Researcher: The target is a DUF6415 family natural product biosynthesis protein from an unclassified Streptomyces, possibly just one domain of it.

Target sequence: MLGLLRRWAWTALDSEAVLDDVATALDGMTPSEEAIGTFVRRLRGHLMQLVDIAVSTRVRQKSAYADILIQQARALRAEEMPGGHHRGVPHLRRTAWFVSELLDQLVALGSIEGAA

Starting nanobody, numbered sequentially like the target: QVQLQESGGGLVQTGGSLRLSCKASGRTSSIDDMAWSRQAPGKQREFVASILYAFDSTYYSGSVKGRFTVSRDNAKETVYLQMNDLKPEDSAVYYCAAIVRVSGGRRRLKADYWGRGTQVTVSS

In silico complex, binder last:
Amino acid sequence: MLGLLRRWAWTALDSEAVLDDVATALDGMTPSEEAIGTFVRRLRGHLMQLVDIAVSTRVRQKSAYADILIQQARALRAEEMPGGHHRGVPHLRRTAWFVSELLDQLVALGSIEGAA
Amino acid sequence: QVQLQESGGGLVQTGGSLRLSCKASGRTSSIDDMAWSRQAPGKQREFVASILYAFDSTYYSGSVKGRFTVSRDNAKETVYLQMNDLKPEDSAVYYCAAIVRVSGGRRRLKADYWGRGTQVTVSS
């Protein structure tokens, strides 16, 4: 059962696209005001996809840190989307940080690519 | 390595308040995150609240949001959990956790350290 769930979750995730978006968000270049909202929405989508994988593969029972990250990610998602560029850039970078951190934990715990 | 010591637990009546403390010692300079979790008998450990140091931001479970406040005193290496409007369902052993970078790399190198816990009992 768990092996099948990990395979399904692994094949559904485009980890290269996730890593590319994280790198873009964290590289220090400031996106335009028009682009930032779309970028934030995409990163929040990545974050929630990773949370779904973590829950479905029961990683919360395996790692207290992963559980903490999931709860922090859910709290972050509940924040309103920032208006304007000033509040948007810090939110973008924080969101990207959580995406990167949760991805790293899921790989280390075998929920992504570790099923092989 | 990091050692954590919780204190401040005890018996309190419904509607009361307690303040828990968690003092960190050892190699505290690499702490990224401090968190509180709790475990009631027969239940799984559940997240309560945390402080993420990188953004100086706080996060709360839905069951405690608005009633509990997490804060820190960096000079004393101490994190606090102020618990107000306590309810019998808040009765649990409360654990402090520290999430620590094992190395400077960004890959999967974090360790979690836990205190021994402090009992909170909320009576009717």

Modeller: Every structure and every effect on binding here is computed from a prediction of the interface, not measured.

Researcher: The first round pairs L52F in the binder's CDR2 with I99L in CDR3. L52 rests against the target's W97 and F98, and I99 against its Y65 and I68. What happens?

Modeller: The predicted effect is strongly negative, and no reliable binding pose emerges. Both side chains stay hydrophobic, so size or shape may be the problem, though either substitution could be responsible.

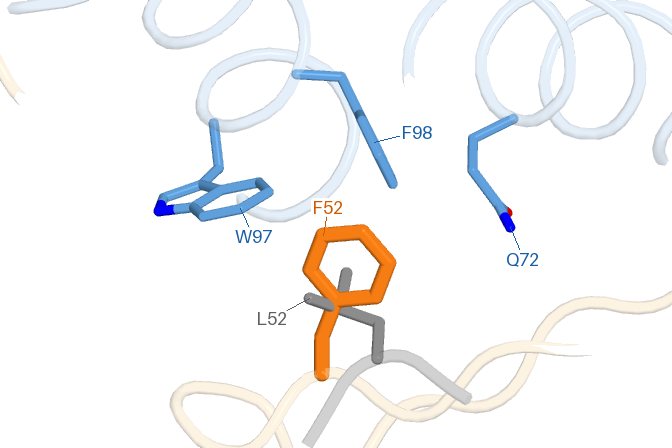
L52F beside the target's Q72, W97 and F98, with the old side chain gray, the new one orange and target residues blue. Here and below, any dashes link polar atoms that lie close in one sampled model; only those that persist from model to model count as bonds in the text.

Researcher: What about A35M in CDR1 with K110R in CDR3? A35 touches the target's I68, while K110 lies against Y65 and forms a salt bridge with E101.

Modeller: The modelled interface deteriorates sharply, leaving the placement uncertain. Arginine keeps the charge, whereas methionine might crowd I68, but this round cannot separate them.

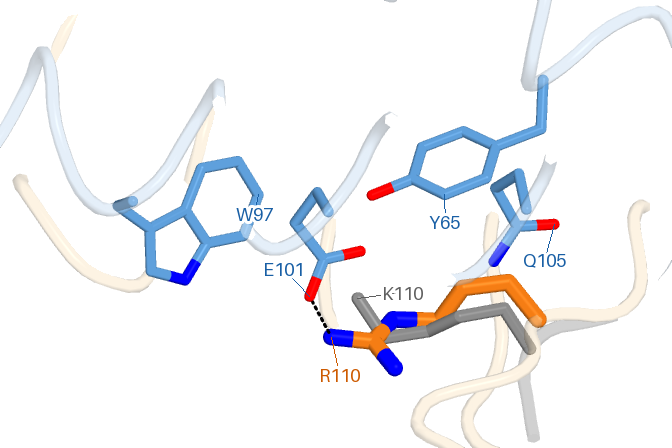
K110R with the target's Y65, W97, E101 and Q105.

Researcher: Next is D112N, in CDR3. The aspartate only grazes the target's A64.

Modeller: It is expected to hurt badly, and there is no dependable pose. So faint a contact doesn't explain that. Perhaps the charge helps hold the loop in shape.

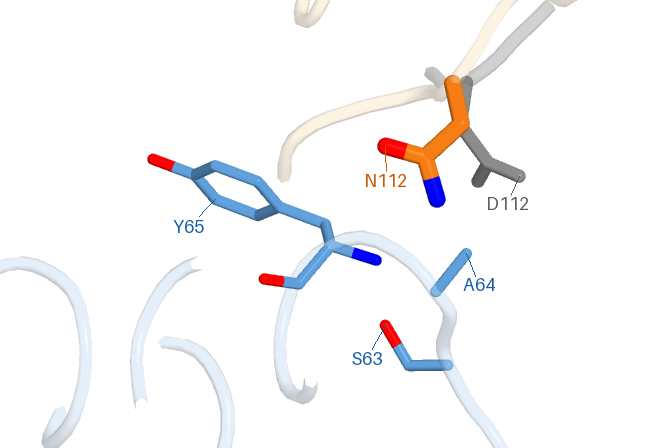
D112N near the target's S63, A64 and Y65.

Researcher: And I99T with D112E? That changes the binder's contact with Y65 and I68, plus its light touch on A64.

Modeller: The predicted effect is very negative, with no settled arrangement of the chains. Threonine offers less hydrophobic surface and glutamate moves the charge outward. Either might matter.

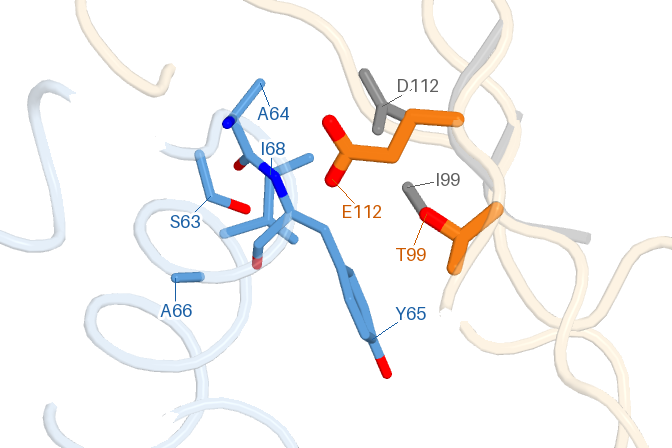
I99T and D112E, overlaid on the earlier pose, with the target's S63, A64, Y65, A66 and I68.

Researcher: Now L109E joins K110R in CDR3. L109 has no consistent target contact, and K110 meets Y65 and E101.

Modeller: The modelled interface improves, making this the current lead. R110 keeps both the Y65 contact and the salt bridge, and E109 finds no lasting partner, so the contacts leave the gain unexplained. Since arginine is tolerated here, A35M becomes the likelier culprit in round two.

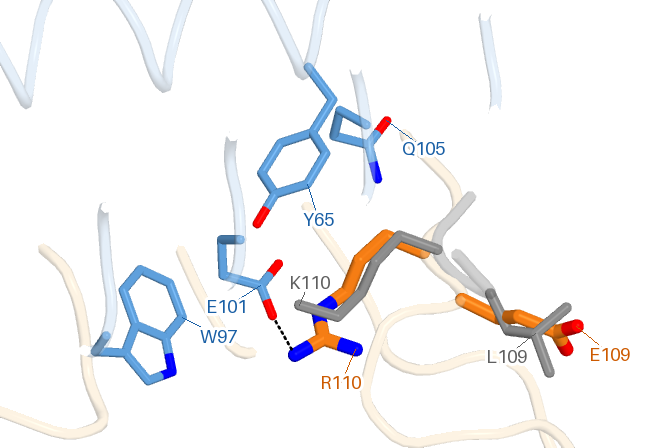
K110R and L109E, shown with the target's Y65, W97, E101 and Q105.

Researcher: How do F55W in CDR2 and R107F in CDR3 fare? In the current lead, F55 nestles against the target's R93, R94 and W97, and R107 has no regular partner.

Modeller: Together they are expected to hurt. W55 meets the same three residues, and F107 doesn't engage the target. The larger ring may fit less well, or replacing a charge with an aromatic group may disturb CDR3.

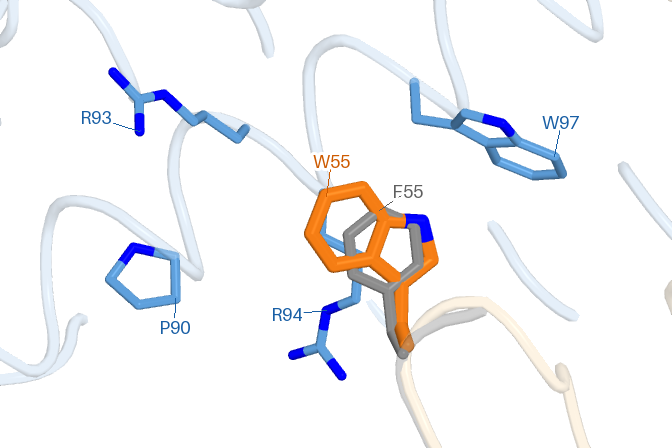
F55W among the target's P90, R93, R94 and W97.

Researcher: Take Y59P, in CDR2. The tyrosine spans the target's Q72, A75, L76 and F98, and hydrogen-bonds to R94.

Modeller: The predicted effect is heavily negative, with no trustworthy pose. Proline supplies neither the broad ring nor the hydroxyl that bridge two target helices, and it may also distort the binder's backbone.

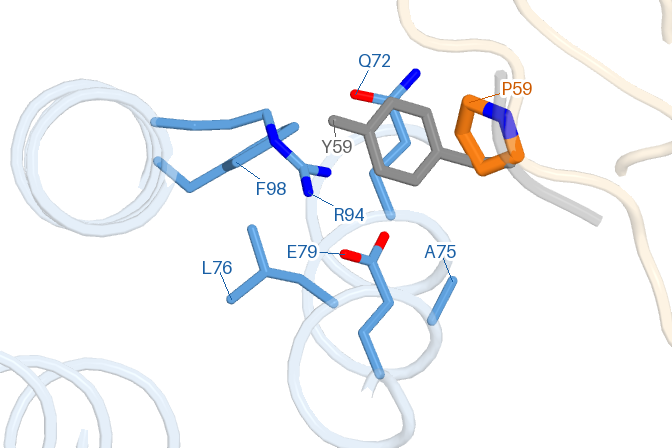
Y59P with the target's Q72, A75, L76, E79, R94 and F98.

Researcher: What of S50H and F55M, both in CDR2? S50 hydrogen-bonds to the target's Q72, and F55 lies against R93, R94 and W97.

Modeller: The modelled interface deteriorates severely and the docking becomes unclear. Histidine may be too bulky beside Q72, while methionine lacks a flat face for the arginines and tryptophan. The blame can't be divided.

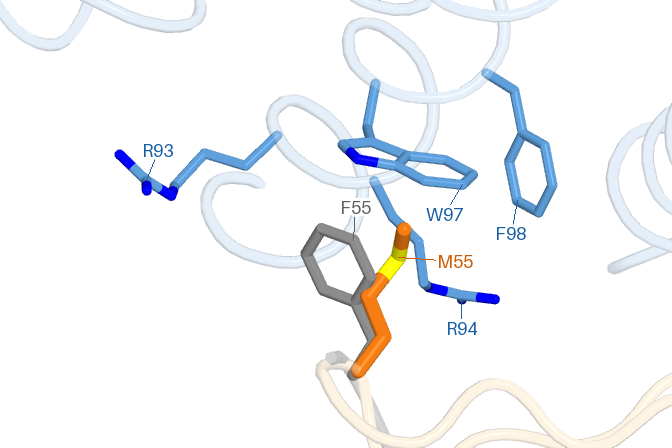
F55M, superposed on the earlier pose, with the target's R93, R94, W97 and F98.

Researcher: Then M34V in CDR1 with R110H. M34 makes no sustained target contact, while R110 touches Y65 and pairs with E101.

Modeller: The predicted effect is positive, and both substitutions enter the current lead. H110 stays against Y65 without the salt bridge, and V34 has no steady contact. Elsewhere, the binder's I99 gains packing against I68, and D112 against A64. CDR3 may be seated better, though neither substitution can take sole credit.

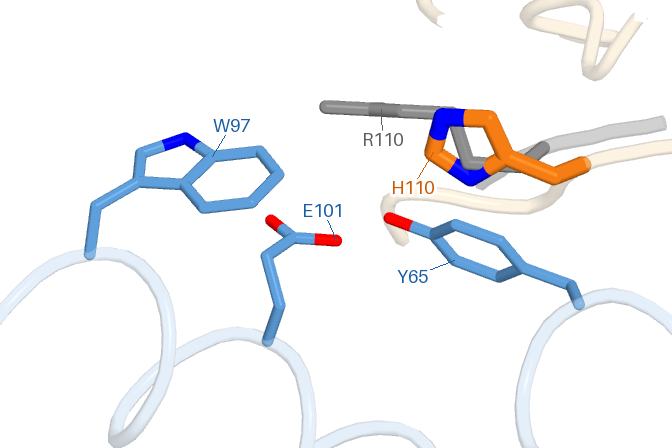
R110H beside the target's Y65, W97 and E101.

Researcher: Suppose F55V comes with H110R. F55 covers the target's R93, R94 and W97, and H110 leans on Y65.

Modeller: That is expected to hurt a great deal, and no clear pose remains. An earlier lead accommodated R110, so suspicion falls mainly on valine, probably too short to replace the ring.

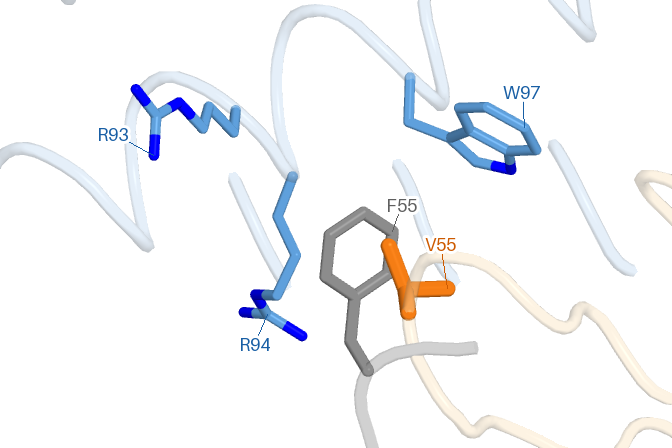
F55V with the target's R93, R94 and W97.

Researcher: How about L52I with F55A? Both original residues touch the target's W97, with L52 also reaching F98, and F55 reaching R93 and R94.

Modeller: The modelled interface deteriorates drastically, with no credible placement. Alanine removes nearly all the packing surface at 55, a plausible cause, although isoleucine's different branching could contribute.

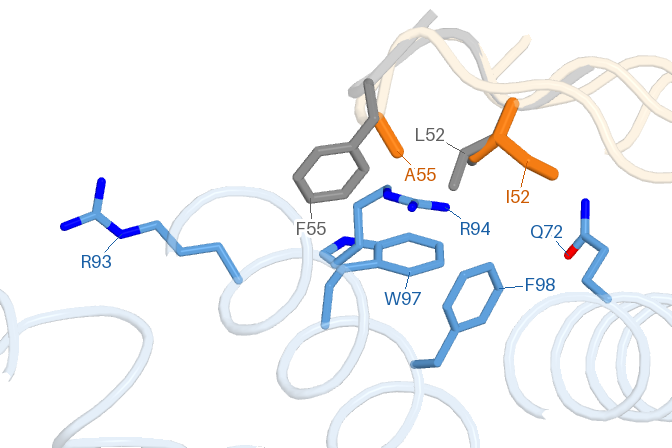
L52I and F55A, laid over the earlier pose, with the target's Q72, R93, R94, W97 and F98.

Researcher: Next come F55Y and I99M, at the binder's contacts with R93, R94 and W97 and with Y65 and I68, respectively.

Modeller: The predicted effect is strongly negative, and the pose is unresolved. An added hydroxyl and a more flexible chain are modest changes, which suggests that at least one site is particular about fit.

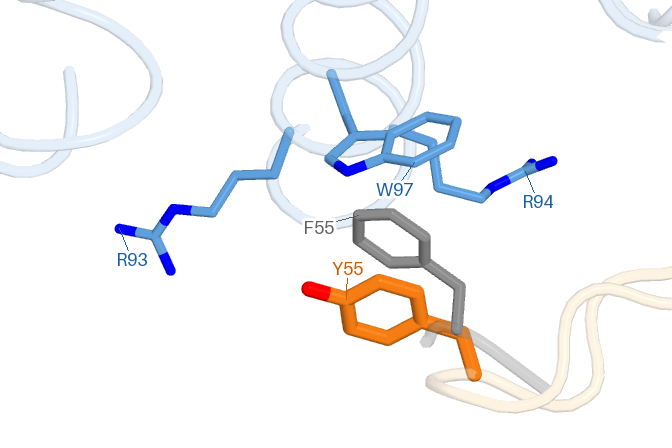
F55Y, overlaid on the earlier pose, with the target's R93, R94 and W97.

Researcher: What do D33M in CDR1 and S50Y do? Both original side chains hydrogen-bond to the target's Q72.

Modeller: They are expected to hurt considerably. The pose shifts, with M33 against Y65 and I68, and Y50 against I68 and Q72, still hydrogen-bonding to the latter. The binder's A54 reaches W97, but its D32 approaches the like-charged E101. Contacts are lost between A35 and I68, framework F47 and Q71, and Y59 and L76. The added bulk seems to push the binder out of position.

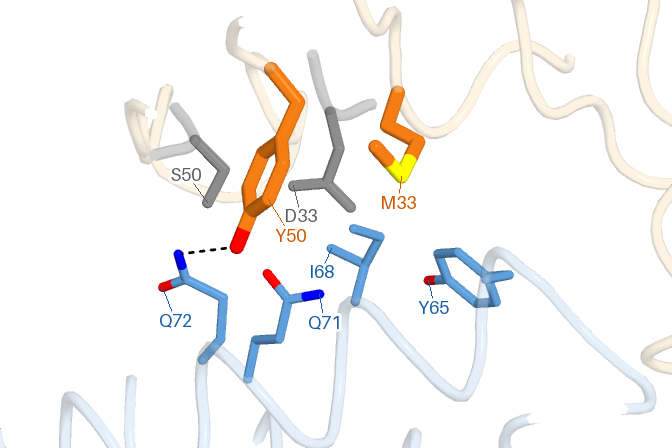
S50Y and D33M with the target's Y65, I68, Q71 and Q72.

Researcher: Consider E109A with H110K. E109 has no stable target partner, and H110 rests on Y65.

Modeller: The modelled interface deteriorates. A109 remains unengaged, while K110 touches Y65 and restores the E101 salt bridge. The binder's F47 and S50 gain packing on Q72, and W114 on I68, but I99 loses I68 and D112 loses A64. Those two contacts appeared in round nine, so they may matter more than the salt bridge.

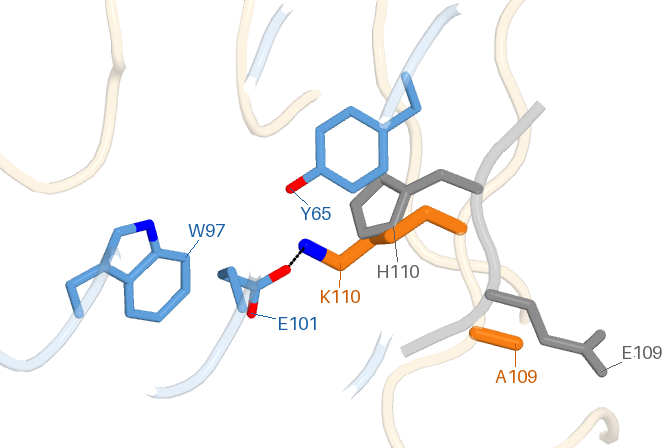
H110K and E109A, shown with the target's Y65, W97 and E101.

Researcher: And L52N alone, replacing the leucine against the target's W97 and F98?

Modeller: The predicted effect is neutral, so the current lead stays. N52 keeps W97 but not F98. The binder's A54 picks up W97 and I99 picks up A64, while R108 loses a hydrogen bond to S100. These changes may offset each other, and a polar residue of similar size appears tolerable at 52.

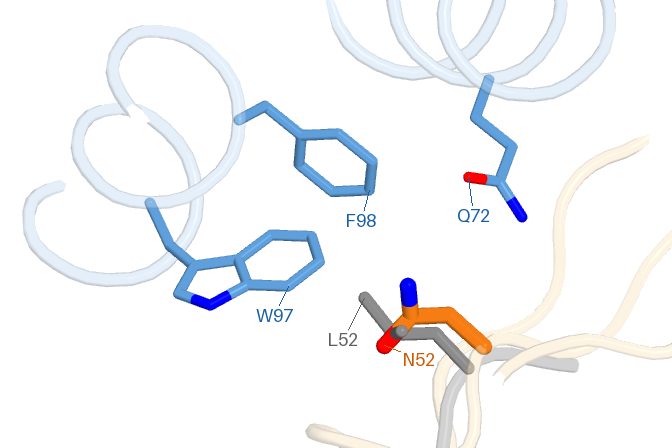
L52N beside the target's Q72, W97 and F98.

Researcher: What about D33T? The aspartate hydrogen-bonds to the target's Q72.

Modeller: It is expected to help, and this becomes the current lead. T33 gives up the hydrogen bond and only brushes I68 and Q72, while the binder's S50 now packs against Q72. A small, uncharged residue may sit more comfortably beside hydrophobic I68.

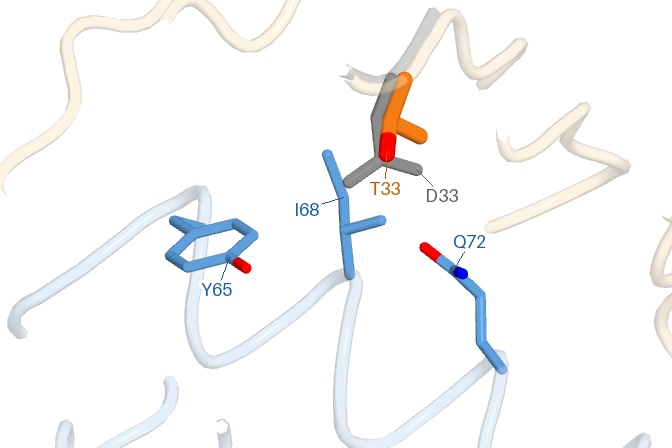
D33T with the target's Y65, I68 and Q72.

Researcher: Now L52H and H110D. L52 contacts the target's W97 and F98, and H110 contacts Y65.

Modeller: The modelled interface deteriorates greatly, with no convincing pose. Aspartate would put a negative charge near the target's E101, and a ring at 52 might crowd its aromatic neighbours. Neither explanation is isolated.

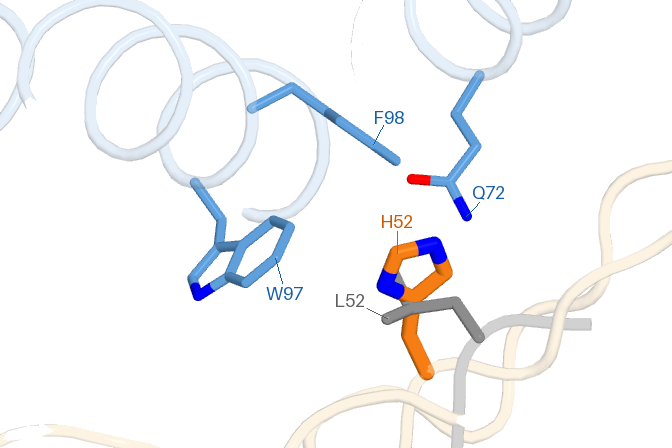
L52H near the target's Q72, W97 and F98.

Researcher: How does S57Q in CDR2 do with I99L? S57 skims the target's R94, and I99 sits against Y65 and I68.

Modeller: The predicted effect is negative, so neither is kept. Q57 packs against R94, and L99 retains both partners. However, the binder's F55 loses R93, Y59 loses its hydrogen bond to R94, and R108 loses one to the S100 backbone. Glutamine may disturb its neighbours' hold, though leucine could share the blame.

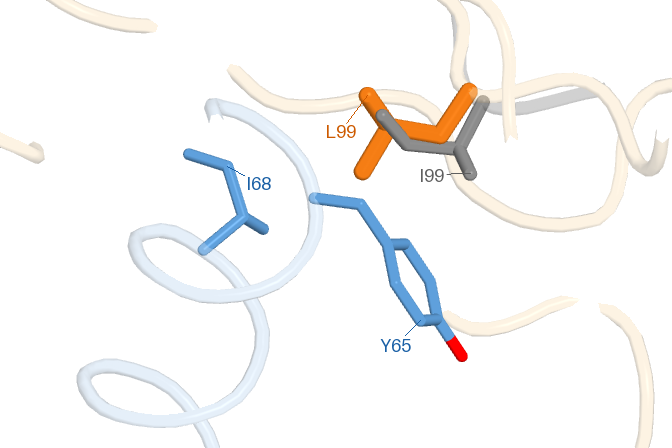
I99L against the target's Y65 and I68.

Researcher: Which design comes out best overall?

Modeller: The one from round sixteen, carrying D33T, M34V, L109E and K110H relative to the start. Its predicted interface is confident and much improved.

Final sequence: QVQLQESGGGLVQTGGSLRLSCKASGRTSSIDTVAWSRQAPGKQREFVASILYAFDSTYYSGSVKGRFTVSRDNAKETVYLQMNDLKPEDSAVYYCAAIVRVSGGRRREHADYWGRGTQVTVSS

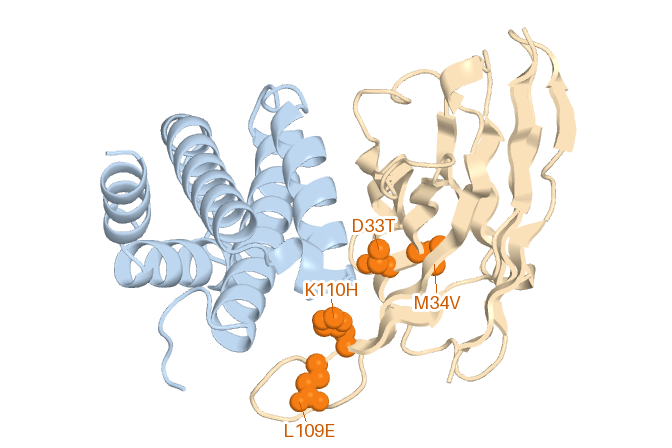
The whole final complex, with the target pale blue, the binder pale orange and side chains that differ from the start as orange spheres.

Researcher: What does this target want from a binder?

Modeller: The predictions favor close packing across two helices. On one, the binder's I99 covers Y65 and I68, H110 meets Y65, and D112 meets A64. Small residues at 33, 35 and 50 suit the surface around I68 and Q72, with F47 against Q71.

On the other helix, they favor phenylalanine at 55 against R93, R94 and W97, and leucine or asparagine at 52 against W97. The binder's R108 hydrogen-bonds to S100, pairs with E101 and packs against D104. Tyrosine at 59 links both helices. Valine at 34 and glutamate at 109 are worth keeping, though neither was assessed alone.

The clearest things to avoid are proline at 59 and asparagine at 112. Evidence from paired substitutions also argues against bulk at 33, 35 or 50, replacing F55 or I99, and an acid at 110. A salt bridge from 110 appears dispensable, and the predictions favor preserving the overall fit over adding individual contacts.